A binder at this site on a YokE-like PH domain-containing protein from Flavobacteriaceae had to cover aromatic and aliphatic side chains on the target's strands while accommodating polar amides, loop backbone and a charged aspartate. The starting point was a helical minibinder of 82 residues.

Target sequence: MKFLKKIDKVLAAFGNMRALERNHVDTFTENLIQNIPGNKIAESNEGQIWTSFQNLAGYYFLNTTVLSHIKIRTTKGTKLMFCDGQNNFMITSDSDEINSNFSNISKCWITKINYIINKEQLKNIKKNNINKIKLSYKKKTLTFFGNLHTDASTLKPHLIQ

Starting binder: SEEFFERRIALLERLPPSPALRRELARVREKAKDAATMTAEELAKEIDSLLLFARDQALRYQDQPDVQRVIEELAELARAAE

Here is the predicted structure of the unmutated complex.
Amino acid sequence: MKFLKKIDKVLAAFGNMRALERNHVDTFTENLIQNIPGNKIAESNEGQIWTSFQNLAGYYFLNTTVLSHIKIRTTKGTKLMFCDGQNNFMITSDSDEINSNFSNISKCWITKINYIINKEQLKNIKKNNINKIKLSYKKKTLTFFGNLHTDASTLKPHLIQ
Amino acid sequence: SEEFFERRIALLERLPPSPALRRELARVREKAKDAATMTAEELAKEIDSLLLFARDQALRYQDQPDVQRVIEELAELARAAE
């Protein structure tokens, strides 16, 4: 039996549609976490960054999904910095308003953040020689390490099966 | 700049109906009233807005080739106006 919280079960018995919607919302967020588009390019004990790419009429887009232990919320956008030890470059999110969703199943937050990039930036990201990635918003910075340098102690998608 | 907005509206009207499209059409139609006096900076912002909307629509309608064709035309309009 899929167990409702004790309070939710009581409210559902009295026909409370909000309790049913709350259960559905939690399942919806977990489905997003289990079906992240693209490839995981970096991770750390703070979370994971996944990327996918899109081209429209010669414009290039980097679409990212971030899994994290903390909520990412800002009205002033995010900055994503790619570091390869010597050469760093930084991109700024397309949107100022960024919000996260939480999954009670995976115990993590999922955040979608998109960026317009140029062809040279696309090449640099795809070279897969990125040492680390820093995601900054407000006064906070999350650091993630490239796949070649990533330790096993990272947040995993609720997973594998 | 008036031609940019006329073509943009025509292409947007070919996309499947949605609340996001309705909001974008309303905003774009209102901005079109200022097309003749629009500065280069304001036009650049509207080109960026078109691109971001096209990107979001492309993600939404990934498996619909006819819709993808309209979205590509929107992005090409932005390229031509740049």

Every structure and outcome here was computed, and none was measured at the bench. Each candidate was made by editing the template, the best binder so far, and was compared with it.

## Candidate 1: p.Leu51Phe

Binder Leu51, in helix 3, rested against target Tyr59 and Phe61. The binder with p.Leu51Phe was predicted to bind far less avidly than the template. It could not be placed reliably, so its contacts were unknown. A rigid ring may have fitted poorly beside the target's aromatics.

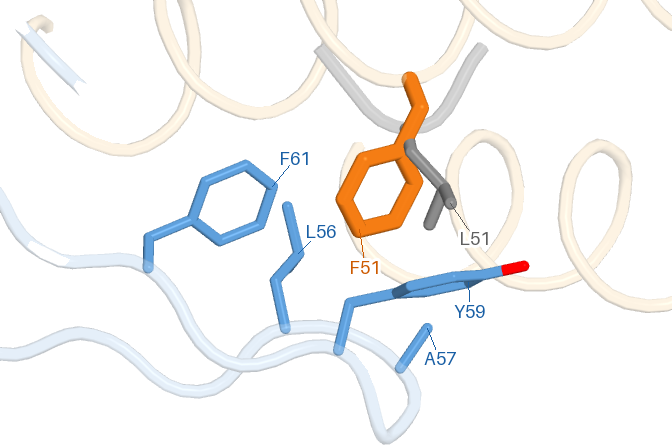
The p.Leu51Phe site, with the old side chain gray, the new one orange, and target residues including Tyr59 and Phe61 blue. Here and below, any dashes link polar atoms that lie close in one sampled model; the text counts only contacts that most of the models share.

## Candidate 2: p.Ala78Phe

Binder Ala78, in helix 4, only grazed target Tyr59. What p.Ala78Phe did was sharply reduce predicted binding, and the template stayed. No dependable complex emerged; perhaps there was too little room for a ring.

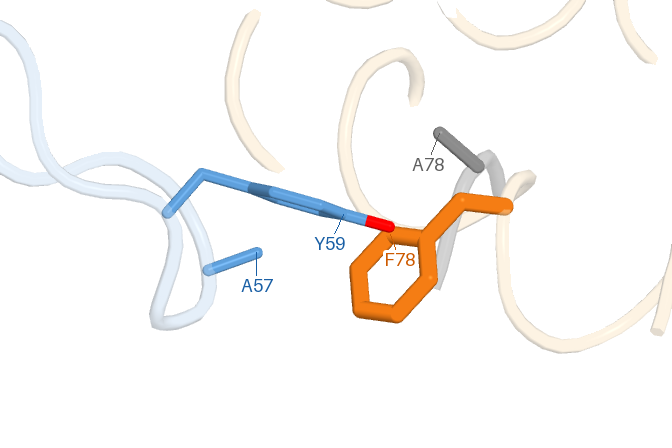
The p.Ala78Phe variant overlaid on the template's pose, with target Ala57 and Tyr59.

## Candidate 3: p.Lys45Arg + p.Leu51Met + p.Arg55Ala

In binder helix 3, Lys45 had no lasting contact and Leu51 met target Tyr59 and Phe61. Binder Arg55 lay against target Phe61 and Asn114 and formed a salt bridge with Asp94. Introducing these edits gave a steep decline in expected binding, and they were dropped. The binding geometry was unresolved, and no single edit could be blamed.

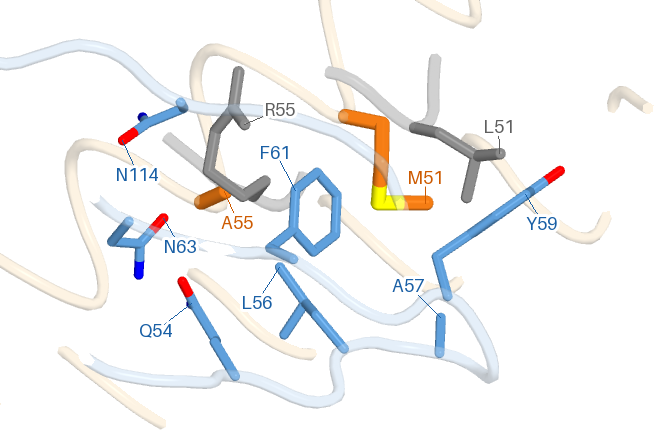
The p.Arg55Ala and p.Leu51Met sites near target Tyr59, Phe61 and Asn114.

## Candidate 4: p.Leu51Met

This edit changed only binder Leu51, the neighbor of target Tyr59 and Phe61. Its computed effect on affinity was strongly detrimental, so leucine stayed. New contacts could not be assigned. Because methionine is also hydrophobic, leucine's branched shape probably mattered.

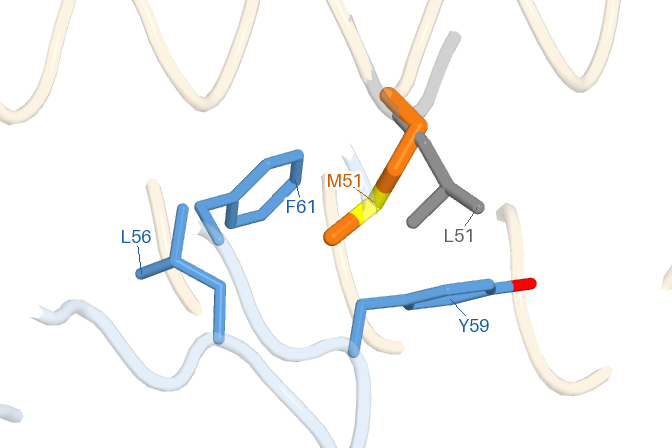
The p.Leu51Met site with target Leu56, Tyr59 and Phe61.

## Candidate 5: p.Leu51Val + p.Glu72Leu + p.Ala75Leu

Binder Leu51 faced the target's aromatic pair. In binder helix 4, Glu72 and Ala75 touched target Leu56, and the glutamate also hydrogen-bonded to the backbone of target Ala57. With these edits, modelled association seemed to deteriorate, and the template stood. No trustworthy arrangement was found. Valine may have fallen short of the rings, or the new leucines may have crowded target Leu56, but these effects were not separable.

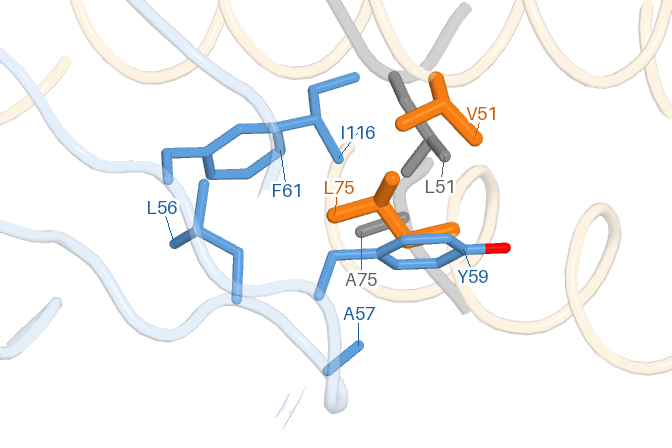
The p.Ala75Leu and p.Leu51Val sites near target Leu56, Tyr59 and Phe61.

## Candidate 6: p.Arg79Tyr

Binder Arg79, in helix 4, hydrogen-bonded to the backbone of target Ala57 and Gly58, and met Tyr59 through packing and a backbone hydrogen bond. With p.Arg79Tyr applied, predicted binding was greatly reduced, and the edit was discarded. The complex was poorly defined. Tyrosine presumably could not reproduce arginine's flexible reach and hydrogen bonding to the loop.

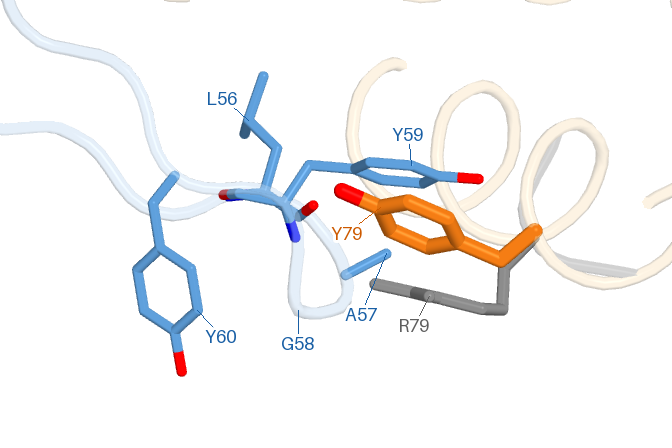
The p.Arg79Tyr variant overlaid on the template's pose, near target Ala57, Gly58 and Tyr59.

## Candidate 7: p.Leu52Ser + p.Ala54Trp + p.Leu59Gln

Along helix 3, binder Leu52 touched target Asp94, binder Ala54 brushed target Leu56, and binder Leu59 met target Gln54. The edited binder was expected to bind much less avidly than the template and was set aside. Its placement was uncertain. Either the loss of the leucines' nonpolar surface or the bulk of tryptophan could have contributed.

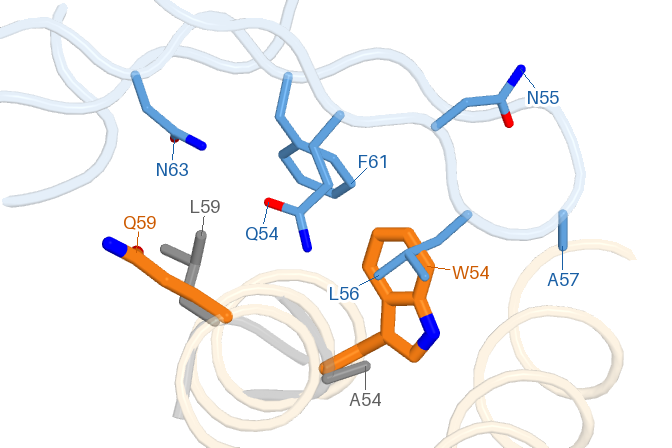
The p.Leu59Gln and p.Ala54Trp sites overlaid on the template's pose, near target Gln54, Leu56 and Phe61.

## Candidate 8: p.Arg55Glu

This edit reversed the charge of binder Arg55, which paired with target Asp94 and touched Phe61 and Asn114. What it did was cut modelled binding severely, leaving the template in place. No reliable contacts were available, but repulsion between glutamate and target Asp94 was a plausible cause.

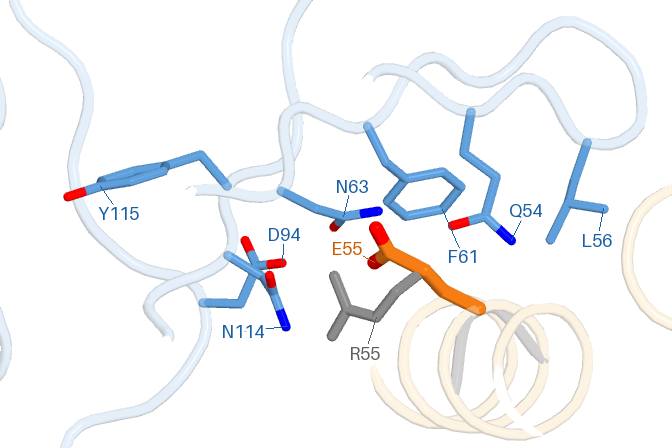
The p.Arg55Glu variant overlaid on the template's pose, near target Phe61, Asp94 and Asn114.

## Candidate 9: p.Arg79Ala

Binder Arg79, which engaged target Ala57, Gly58 and Tyr59, was trimmed to a methyl side chain. Introducing p.Arg79Ala brought a large decline in predicted binding, so arginine stayed. The variant had no convincing placement. With both alanine and tyrosine faring badly, arginine's hydrogen bonding looked more important than size alone.

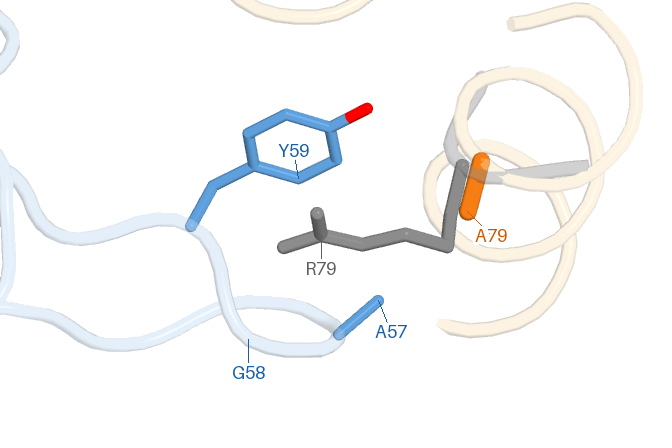
The p.Arg79Ala variant overlaid on the template's pose, with target Ala57, Gly58 and Tyr59.

## Candidate 10: p.Leu59Val + p.Glu76Asp + p.Glu82Ile

Binder Leu59 touched target Gln54, and binder Glu76, in helix 4, touched target Ala57. The binder's terminal Glu82 leaned on target Tyr59 and hydrogen-bonded to it. The expected effect on affinity was highly detrimental, and nothing was kept. The interface could not be resolved. Shorter side chains at binder positions 59 and 76, or the missing carboxylate at 82, might have been responsible.

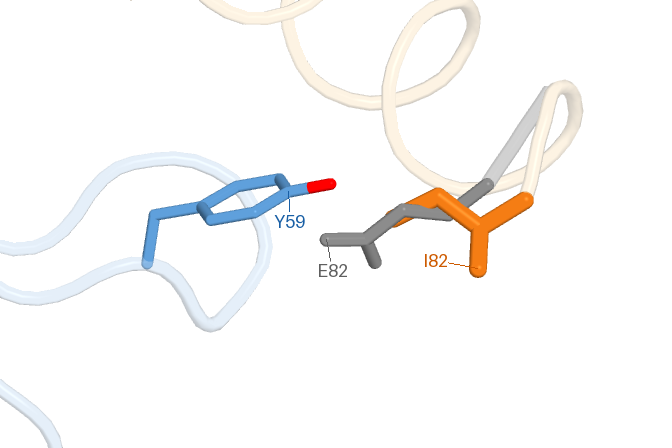
The p.Glu82Ile site overlaid on the template's pose, beside target Tyr59.

## Candidate 11: p.Asp48Arg

Binder Asp48, about a turn before Leu51 in helix 3, had no persistent target contact. With p.Asp48Arg, modelled association seemed to improve greatly, and this candidate became the template. Binder Arg48 lay against target Asp94, formed a salt bridge with it and hydrogen-bonded to its backbone. The edit probably replaced repulsion between acids with an attraction that arginine was long enough to make.

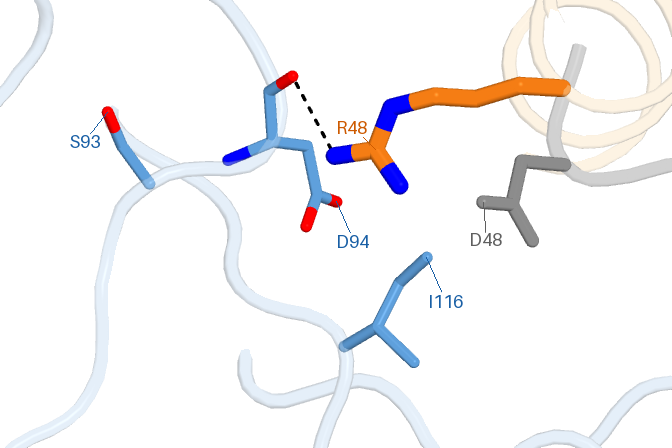
The p.Asp48Arg site with target Ser93, Asp94 and Ile116.

## Candidate 12: p.Lys45Arg

Binder Lys45, a turn earlier in helix 3, did not consistently reach the target. With p.Lys45Arg applied, predicted binding was roughly maintained, and the template kept lysine. Arginine found no lasting partner either, which likely explained why this charge-preserving swap mattered little.

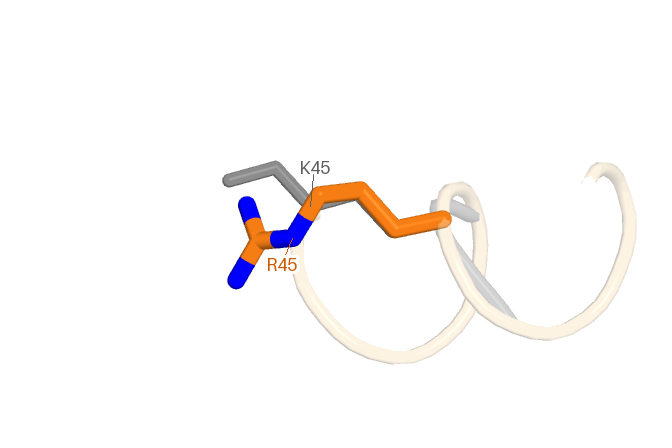
The p.Lys45Arg site, with the template overlaid on the new pose and no target residue near enough to draw.

## Candidate 13: p.Leu51Met + p.Arg55Ala + p.Leu59Pro

Binder Leu51 met target Tyr59 and Phe61, and binder Leu59 met target Gln54. Binder Arg55 now touched target Gln54, Phe61 and Asn114, with a backbone hydrogen bond to Gln54 and a salt bridge to Asp94. The edited binder was predicted to bind far less avidly than the template and was dropped.

Binder Met51 kept the aromatic contacts and added target Ile116, while binder Leu52 gained target Phe61. Binder Ala55 retained only the backbone bond and target Phe61, and binder Pro59 scarcely reached target Gln54. Binder Arg48 lost its hydrogen bond to the target backbone, and binder Glu72 let go of target Leu56 and Ala57. Proline may have distorted helix 3, although methionine had already fared badly alone.

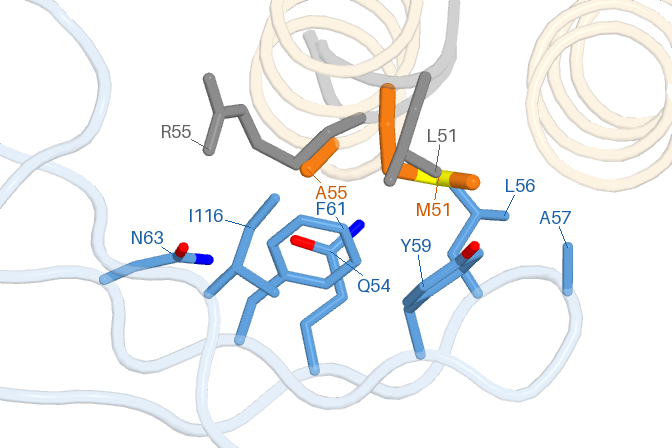
The p.Arg55Ala and p.Leu51Met sites near target Gln54, Tyr59, Phe61 and Ile116.

## Candidate 14: p.Ala26Asp + p.Lys45Arg + p.Arg55Ala

Binder Ala26, in helix 2, and Lys45 had no stable target partners, whereas binder Arg55 engaged target Gln54, Phe61, Asp94 and Asn114. What these edits did was boost predicted binding, and all three entered the template.

Binder Asp26 and Arg45 still lacked lasting contacts. Binder Ala55 kept target Phe61 and the backbone bond to Gln54 but gave up the salt bridge. Binder Arg48 and Leu51 gained target Ile116, and binder Leu52 gained target Asn114. As in candidate 13, binder Arg48 lost its bond to the target backbone and binder Glu72 lost its contacts. A smaller residue at binder position 55 may have let helix 3 settle closer while Arg48 paired with target Asp94, but no candidate isolated that edit.

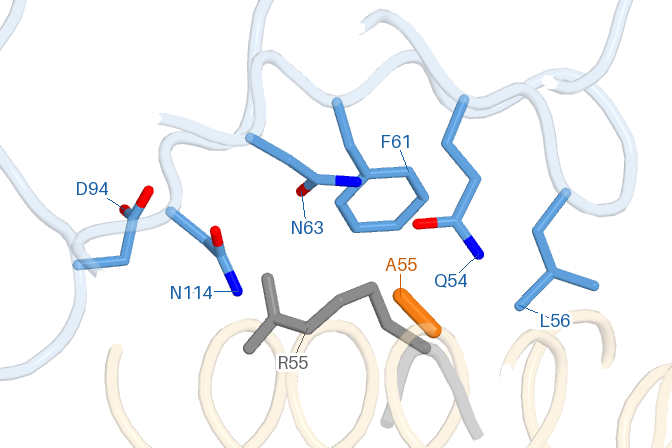
The p.Arg55Ala site near target Gln54, Phe61, Asp94 and Asn114.

## Candidate 15: p.Leu51Arg + p.Ala54Ile + p.Glu76Asp

Binder Leu51 sat among target Tyr59, Phe61 and Ile116, while binder Ala54 and Glu76 skimmed target Leu56 and Ala57, respectively. Introducing these edits produced a steep fall in expected binding, and none was kept. No credible complex was obtained. Placing a charge in the hydrophobic cluster was a likely cost, though the other edits could have contributed.

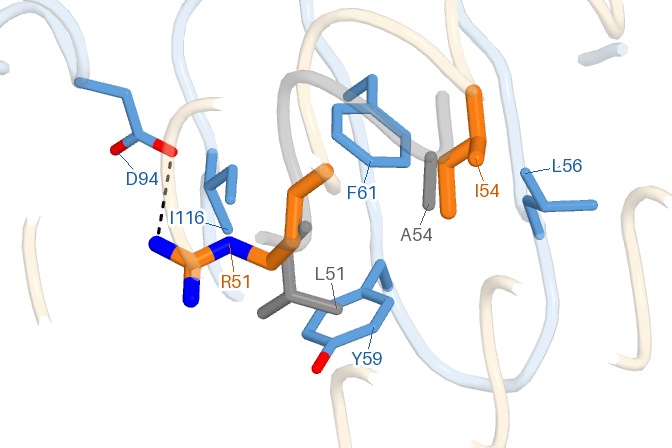
The p.Leu51Arg and p.Ala54Ile sites near target Leu56, Tyr59, Phe61 and Ile116.

## The resulting design

Candidate 14 was the best overall, carrying p.Ala26Asp + p.Lys45Arg + p.Asp48Arg + p.Arg55Ala. Its interface was modelled with confidence, and its predicted binding was far better than the starting binder's.

Final binder: SEEFFERRIALLERLPPSPALRRELDRVREKAKDAATMTAEELAREIRSLLLFAADQALRYQDQPDVQRVIEELAELARAAE

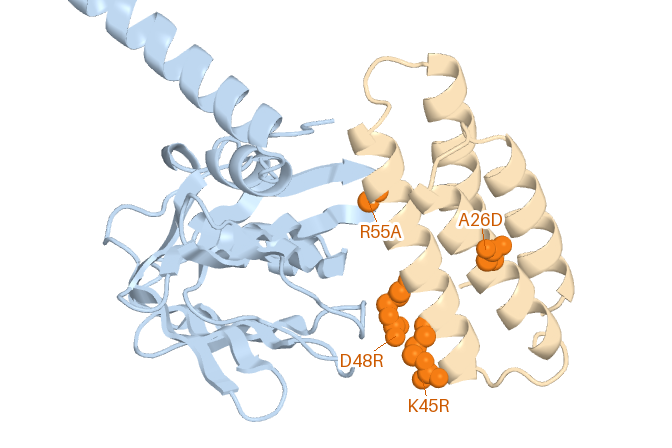
The final complex, with the target pale blue, the binder pale orange and side chains that differ from the start as orange spheres.

For this target, the predictions favored arginine at binder position 48 to pair with target Asp94, and leucine at binder position 51 against target Tyr59, Phe61 and Ile116. They also favored binder Arg79 for hydrogen bonding to the backbone around target Ala57. With binder Arg48 present, a small alanine could serve at position 55.

Other contacts appeared in the best model but were never tested singly: binder Leu52 against target Phe61, Asp94, Asn114 and Ile116; binder Leu59 against target Gln54; binder Ile71 and Ala75 against target Leu56; and binder Glu82 hydrogen-bonded to target Tyr59.

On the binder, the predictions argued against replacing Leu51 or Arg79, placing glutamate at 55, or adding a bulky ring at 78. Large residues at 54 and proline at 59 also looked unfavorable, though they were seen only alongside other edits.